# A nanobody against a bacterial YCII-related protein

The site on this bacterial YCII-related domain-containing protein posed a mixed chemical problem. Its helices and strands set charged and amide side chains beside nonpolar ones, so a binder had to cover greasy surface while compensating polar groups for the water they lost.

Target sequence: MHYLLFYETAPDYLERRSQFRAQHLAHGWLAADRGELLLGGALADPVDGAILLFQCDDPAIVEEFARNDPYVAAGIVTSWKIRPWTTVVGERAATPIRQTTGGMEAQERSRDNGS

Starting nanobody (VHH): QVQLVESGGGLVQPGGSLRLSCAASGFTFSKYSMNWVRQPPGKGLEWVSGITYLKGFTTYADSVEGRFTIIRDNDKKMVYLQMTSLKTEDTAVYYCAKDSYDEGGYSGRRNLEPSEGQGTQVTVSS

Computed backbone of the complex, before any changes:
Amino acid sequence: MHYLLFYETAPDYLERRSQFRAQHLAHGWLAADRGELLLGGALADPVDGAILLFQCDDPAIVEEFARNDPYVAAGIVTSWKIRPWTTVVGERAATPIRQTTGGMEAQERSRDNGS
Amino acid sequence: QVQLVESGGGLVQPGGSLRLSCAASGFTFSKYSMNWVRQPPGKGLEWVSGITYLKGFTTYADSVEGRFTIIRDNDKKMVYLQMTSLKTEDTAVYYCAKDSYDEGGYSGRRNLEPSEGQGTQVTVSS
């Protein structure tokens, strides 16, 4: 199951993060080493948030990550939200849907197929 | 009912030290990150320090980094703030706070509101 963790950052995020960045990155890499965090990064143009992609069966894993993130604890991240993300396209999609010529299973899984 | 009771404040000279305490009850203490916030005279609340509940990562405002140390004791359900090299600018009422989060929504925001207690006054004056 894929989950997106959305961070909203403070206006002074770039100025304040240097004190906590090493701990924040260590926190992220520990989750990545467990196979839970797949990708994480800051948004740009503007720099006002971050998105982290998790692979896990229990969203409590993502909640505990956010609640223990040094950036959240320090207020560099002002709020966070978790949403499930149904991925159907790409090599890493959790539920890949790829139509092939004559493929009945791919058509049966489409919205028009209703299953 | 959530209760947070601060103590340990007092009058101290510049360069002095104090240790603040926060006794917690009414919630599963080991499952919440804890913070210290302060309110200087005539000003709004400002965040001072935080400590996470899993790994115990500590975080500090720039103005106190290197001088203050946050400590938690899960067995006693206590949070401490060890303050050293105190400055007149540290004069404030100090409060502890637990993190907040939305039930079932999996969202949260850093809690900067004071506890329901009166806090503990720290006055740094010569």
């Amino acid at each position: 199951m894929h989950y997106l963790l959305f961070y909203e950052t403070a206006p002074d995020y770039l100025e304040r993060r240097s004190q906590f960045r090493a701990q924040h990155l260590a926190h992220g890499w520990l989750a990545a080493d467990r196979g839970e965090l797949l990708l994480g990064g800051a948004l740009a143009d503007p720099v006002d948030g971050a998105i982290l992609l998790f692979q896990c069966d229990d969203p409590a894993i993502v909640e505990e990550f956010a609640r223990n993130d040094p950036y959240v604890a320090a207020g560099i991240v002002t709020s966070w939200k978790i949403r499930p993300w149904t991925t159907v396209v790409g090599e890493r999609a959790a539920t890949p849907i790829r139509q092939t010529t004559g493929g009945m299973e791919a058509q049966e899984r489409s919205r028009d197929n209703g299953s | 009912q959530v209760q947070l009771v601060e103590s340990g404040g007092g009058l101290v000279q510049p360069g002095g030290s104090l240790r603040l305490s926060c006794a917690a009850s009414g919630f599963t203490f080991s499952k919440y990150s804890m913070n210290w916030v302060r309110q200087p005279p005539g000003k709004g609340l400002e965040w001072v320090s935080g400590i996470t509940y899993l790994k115990g990562f500590t975080t500090y405002a720039d103005s106190v980094e290197g001088r203050f140390t946050i400590i938690r004791d899960n067995d006693k359900k206590m949070v401490y703030l060890q303050m050293t090299s105190l400055k007149t600018e540290d004069t404030a009422v100090y409060y502890c706070a637990k993190d907040s989060y939305d039930e079932g929504g999996y969202s949260g925001r850093r809690n900067l509101e004071p506890s329901e207690g009166q806090g503990t006054q720290v006055t740094v004056s010569s």

Every verdict on binding came from a computed assessment of a predicted structure, and nothing was measured. Residues were numbered sequentially along each chain, rather than by an antibody scheme. Each candidate was made from the current lead and ranked against it, with all replacements in the binder.

## Contacts across the three binding loops

The first candidate combined Y32H and S33N. Binder Y32 had only grazed target R67, while S33 had hydrogen-bonded to that arginine's backbone. Once both replacements were introduced, the nanobody became a tighter binder in the prediction, and the pair was kept. H32 and N33 made the same contacts as their predecessors, and binder Y53 newly rested against target E64. A small adjustment between loops may have helped, but neither replacement could be credited alone.

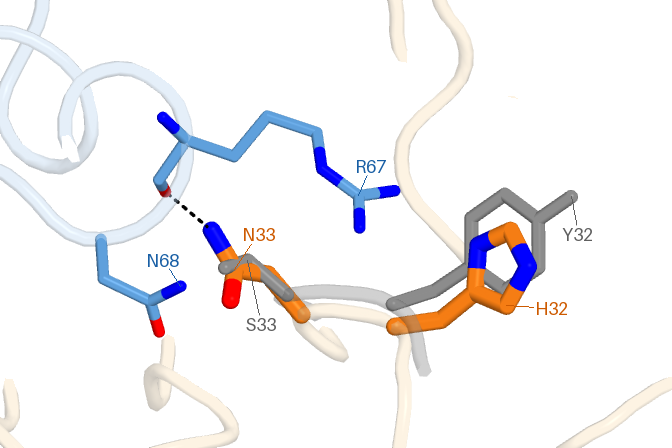
Y32H and S33N beside target R67 and N68, with old side chains gray, new ones orange and target residues blue. These views use one predicted model apiece and draw its polar contacts as dashes; some don't hold up in repeat predictions, and the text doesn't count them.

Y106K replaced a tyrosine that had lain against target P59 and I82 and shared a backbone hydrogen bond with I82. The variant was predicted to bind better and became the current lead. K106 retained only the backbone bond, suggesting that the ring was dispensable. The contacts did not explain the gain.

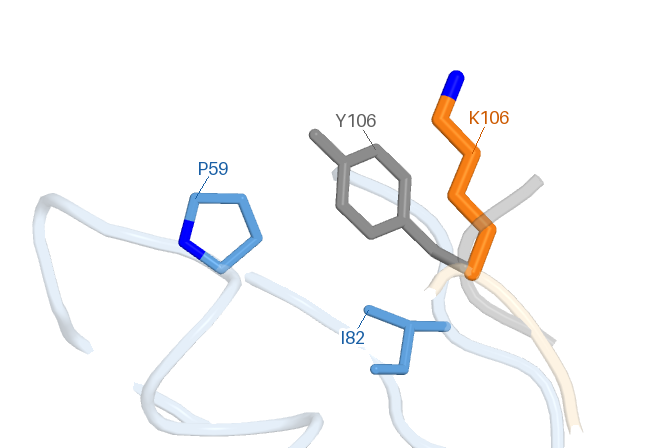
Y106K near target P59 and I82.

K55Y changed a lysine that had scarcely reached target L30. Its computed effect on binding was positive, and it was carried forward. Y55 leaned on L30 and hydrogen-bonded to target R34, probably suiting that mixed patch better than a positive charge had. Several other contacts came or went, including a new bond from the binder's T58 backbone to target Q23.

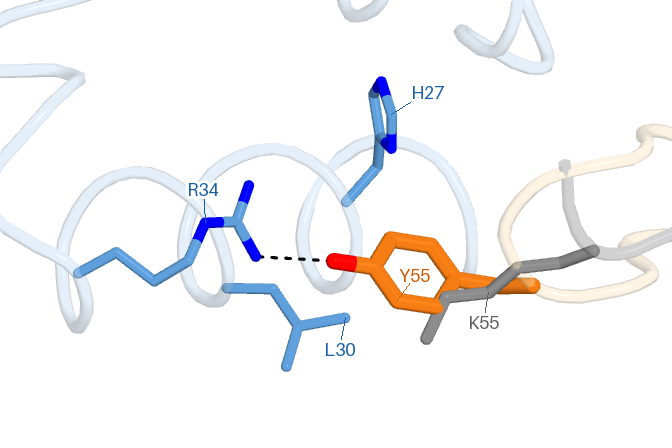
K55Y with target H27, L30 and R34.

T58S removed a methyl group from the threonine whose backbone bonded to target Q23. In this variant, modelled recognition of the target was about equal to that of the current lead, which stayed in place. S58 preserved the bond, presumably because it did not involve the side chain.

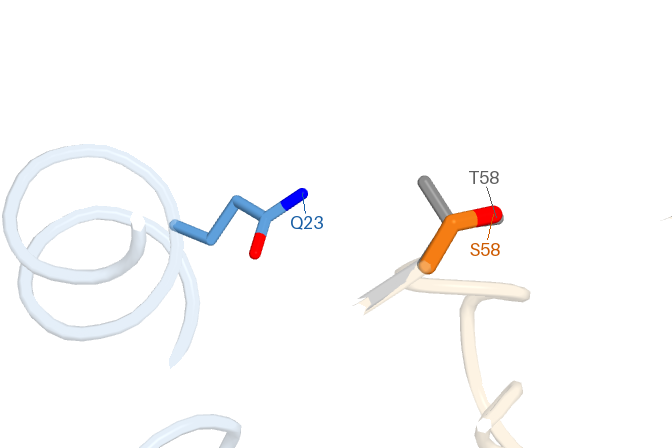
T58S next to target Q23.

## CDR3 and the target strand

R110N replaced an arginine that had covered target A73 and A74 and hydrogen-bonded to the A73 backbone. Given this replacement, the model expected diminished binding, so R110 stayed. N110 instead touched target G75 and made a backbone bond with target T78, apparently a poor exchange for the longer side chain's hold on the helix end.

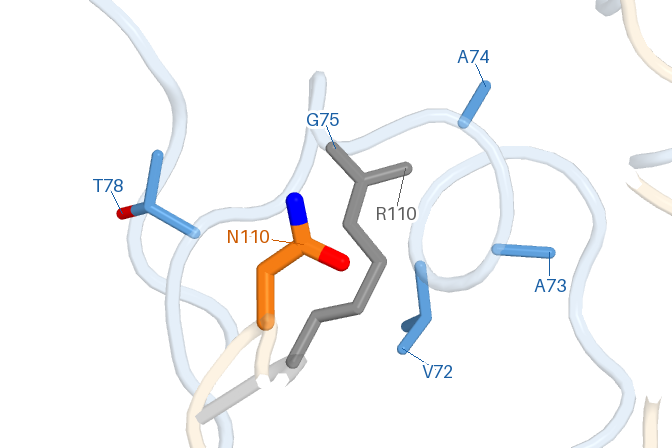
R110N among target A73, A74, G75 and T78.

S107N altered a serine that had rested on target K81. It had a roughly neutral influence on predicted binding and was not adopted. N107 only brushed target W80, K81 and I82, while binder R109 gained a salt bridge to target E8. The changes may have offset each other.

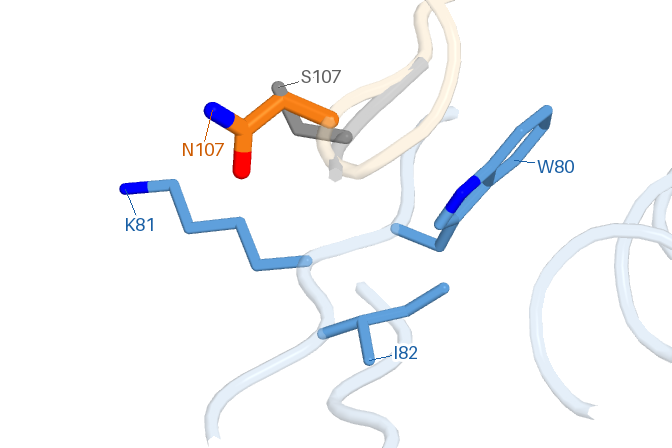
S107N along target W80, K81 and I82.

Y101P came together with K106Y. Binder Y101 had lain against target R67 and W80, and K106 had paired its backbone with target I82. With both in place, the nanobody became a weaker binder in the model, and neither was kept. P101 touched R67 but lost W80, while Y106 recovered its earlier contacts. Either could have contributed, since one removed an aromatic contact and the other undid a favorable replacement.

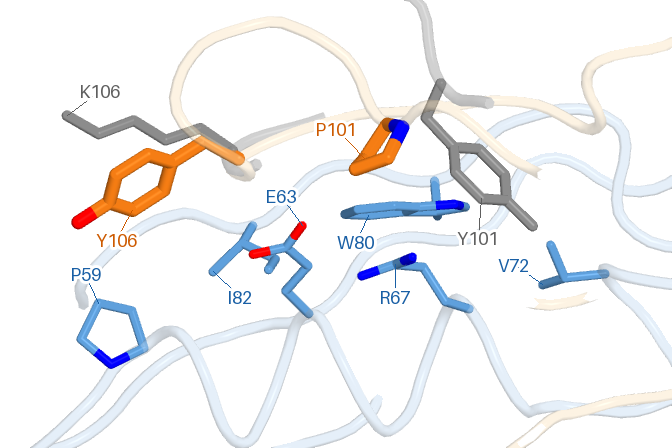
Y101P and K106Y with target P59, R67, W80 and I82.

Y101H changed only the tyrosine that had spanned target R67 and W80. By prediction, this variant bound worse, and tyrosine remained. Like proline, histidine retained R67 and lost W80, which suggested that reaching both required the larger ring.

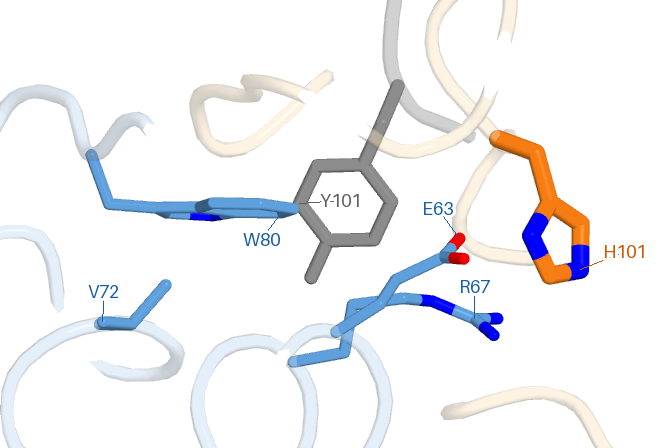
Y101H near target E63, R67, V72 and W80.

## The helical face and its neighboring strand

N33T was paired with R109P. Binder N33 had bonded to the backbone of target R67, and R109 had touched target S79. The predicted effect on binding was strongly negative, and the pair was dropped. The model could not place the variant reliably, leaving its contacts unknown. Threonine might have lost the bond, or proline might have distorted CDR3, but their effects could not be separated.

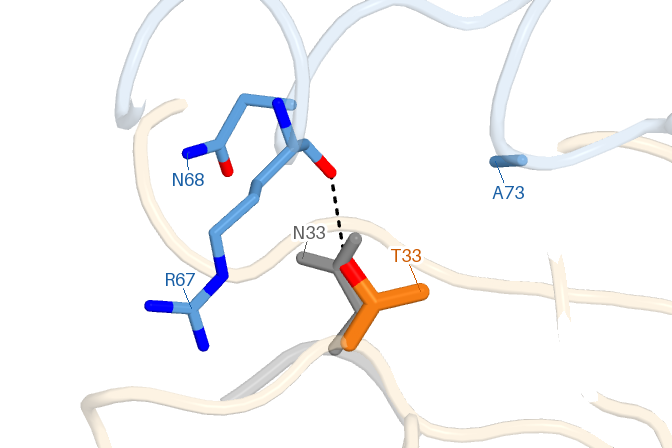
N33T beside target R67, N68 and A73.

L54H replaced a leucine that had nestled against target E64 and N68, with its backbone bonded to N68. Modelled recognition was far poorer than in the current lead, so leucine stayed. H54 kept both N68 interactions and exchanged close packing on E64 for a hydrogen bond. Burying a polar ring may have been costly, although the contacts hardly explained so large a drop.

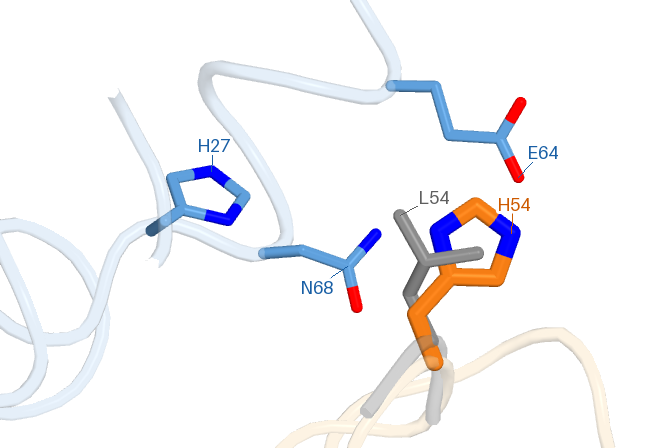
L54H with target H27, E64 and N68.

T52Y enlarged a threonine that had sat against target N68. Given this replacement, the model expected greatly diminished binding, and the current lead stood. No dependable arrangement of the complex emerged. The tyrosine ring was plausibly too bulky for the space beside the helix.

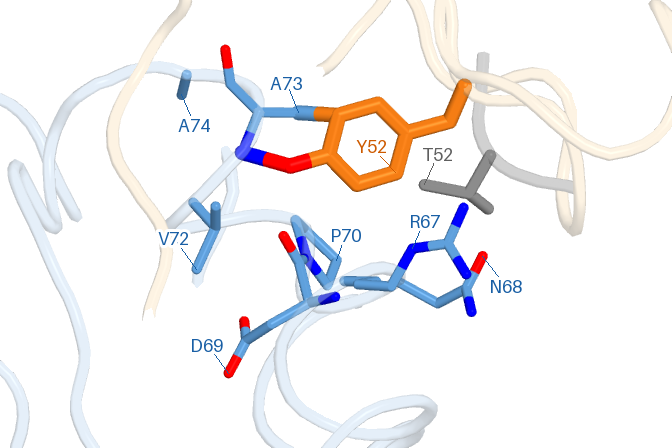
T52Y near target R67, N68, P70 and A73.

R109K exchanged the arginine touching target S79 for another cation. Its influence on computed binding was about neutral, and it was not retained. K109 still touched S79, and binder R110 gained a bond to the backbone of target A74. Either long, flexible side chain seemed adequate.

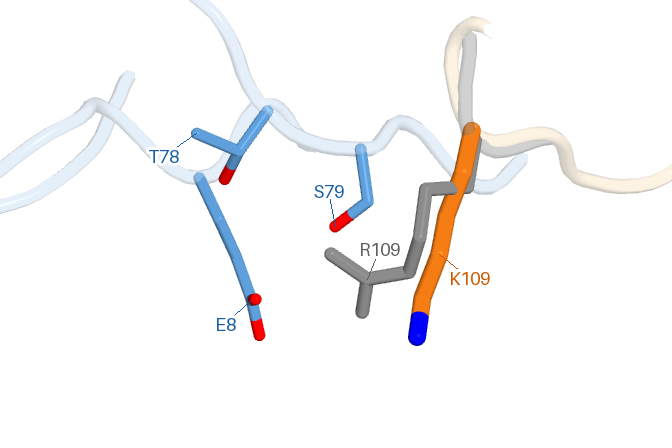
R109K with target E8, T78 and S79.

Y53R and R110D were introduced together. Binder Y53 had both pressed against and hydrogen-bonded to target E64 and N68, while R110 had held target A73 and A74. The nanobody became a far weaker binder in the prediction, and both were discarded. No trustworthy contacts could be read. Losing the ring or bringing a carboxylate near backbone carbonyls could each have hurt.

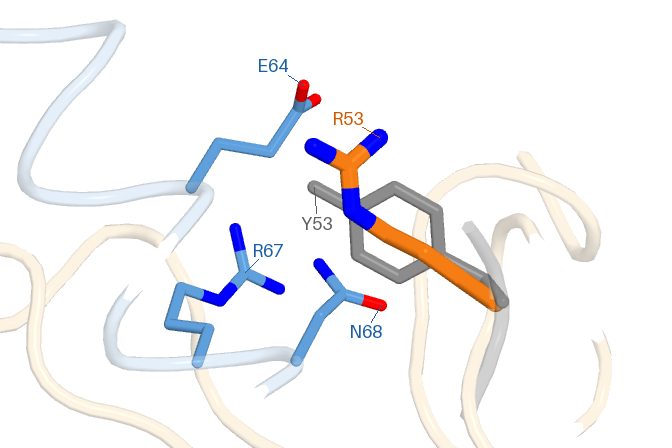
Y53R laid onto the earlier design's pose, beside target E64, R67 and N68.

F57R replaced a phenylalanine seated among target Q23, H27 and P70. The variant was predicted to bind far worse and was set aside. Its placement was uncertain, but a charged, flexible chain was probably a poor substitute for a flat nonpolar face against the histidine and proline rings.

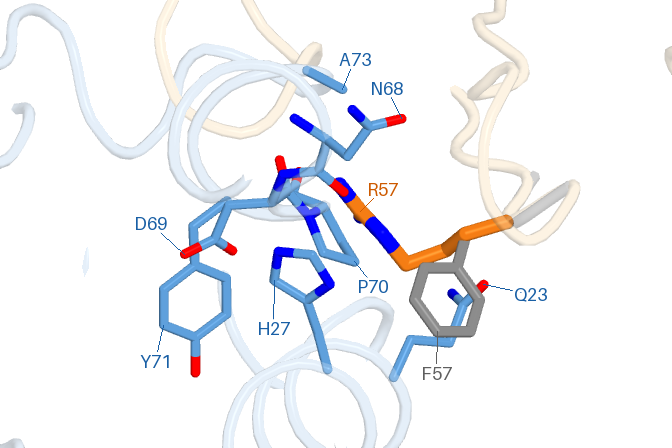
F57R overlaid on the earlier design's pose, with target Q23, H27 and P70.

Y53N, on its own, shortened the residue that had engaged target E64 and N68. The computed effect on binding was strongly negative, and Y53 was retained. The model settled on no convincing complex. Asparagine could form hydrogen bonds in principle, but likely lacked the tyrosine's reach and surface.

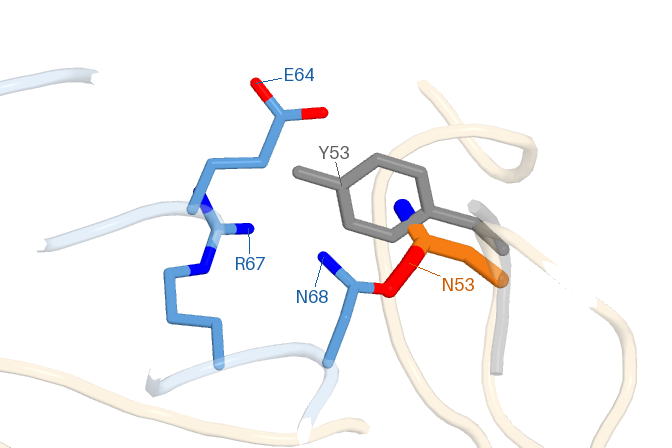
Y53N near target E64, R67 and N68.

T52H put an imidazole in place of the threonine adjoining target N68. Predicted recognition was far poorer than in the current lead, which was unchanged. As with tyrosine here, the binding geometry was unresolved, supporting the inference that this position had little room for a ring.

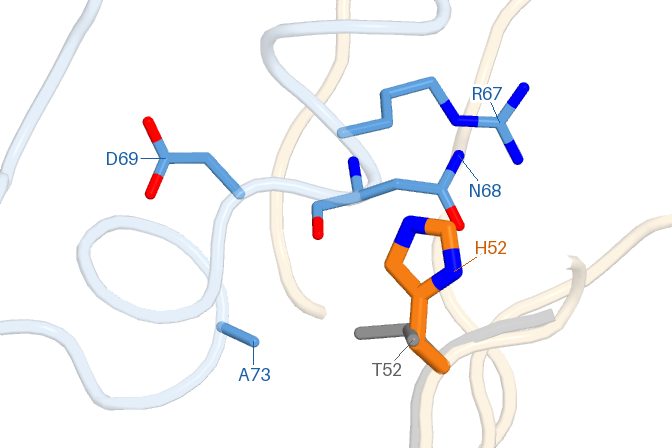
T52H superposed on the earlier design's pose, with target R67, N68, D69 and A73.

## The interface as a whole

The best-ranked design carried Y32H, S33N, K55Y and Y106K. Its predicted binding was far better than that of the start, and its interface was modelled with moderate confidence.

Final sequence: QVQLVESGGGLVQPGGSLRLSCAASGFTFSKHNMNWVRQPPGKGLEWVSGITYLYGFTTYADSVEGRFTIIRDNDKKMVYLQMTSLKTEDTAVYYCAKDSYDEGGKSGRRNLEPSEGQGTQVTVSS

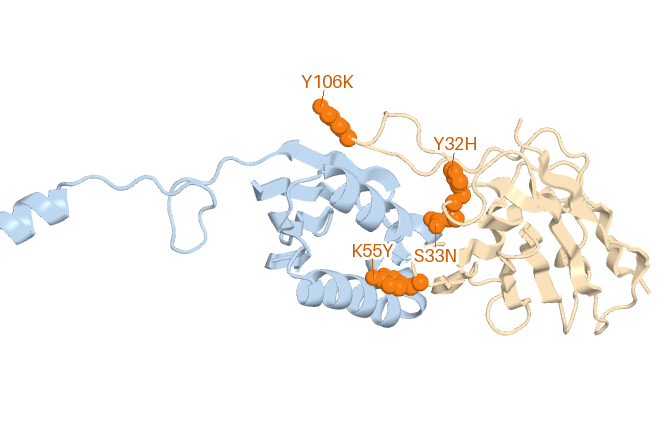
The final complex, with the target pale blue, the binder pale orange and side chains that differ from the start as orange spheres.

On the helical face, the predictions favored a compact binder residue at 52, tyrosine at 53 and leucine at 54, all gathered around target N68. They also favored tyrosine at binder 55, serving target L30 and R34, and phenylalanine at 57 against target H27 and P70. Binder H32 and N33, beside target R67, were supported only as a pair.

In CDR3, the predictions favored a large aromatic at 101 to span target R67 and W80, arginine at 110 against target A73 and A74, and lysine over tyrosine at 106. Backbone bonds from binder 106 and 108 held the target strand, and conservative replacements at binder 58, 107 and 109 were tolerated. The predictions argued against rings at 52, histidine at 54, arginine at 57 and shorter side chains at 53, 101 or 110.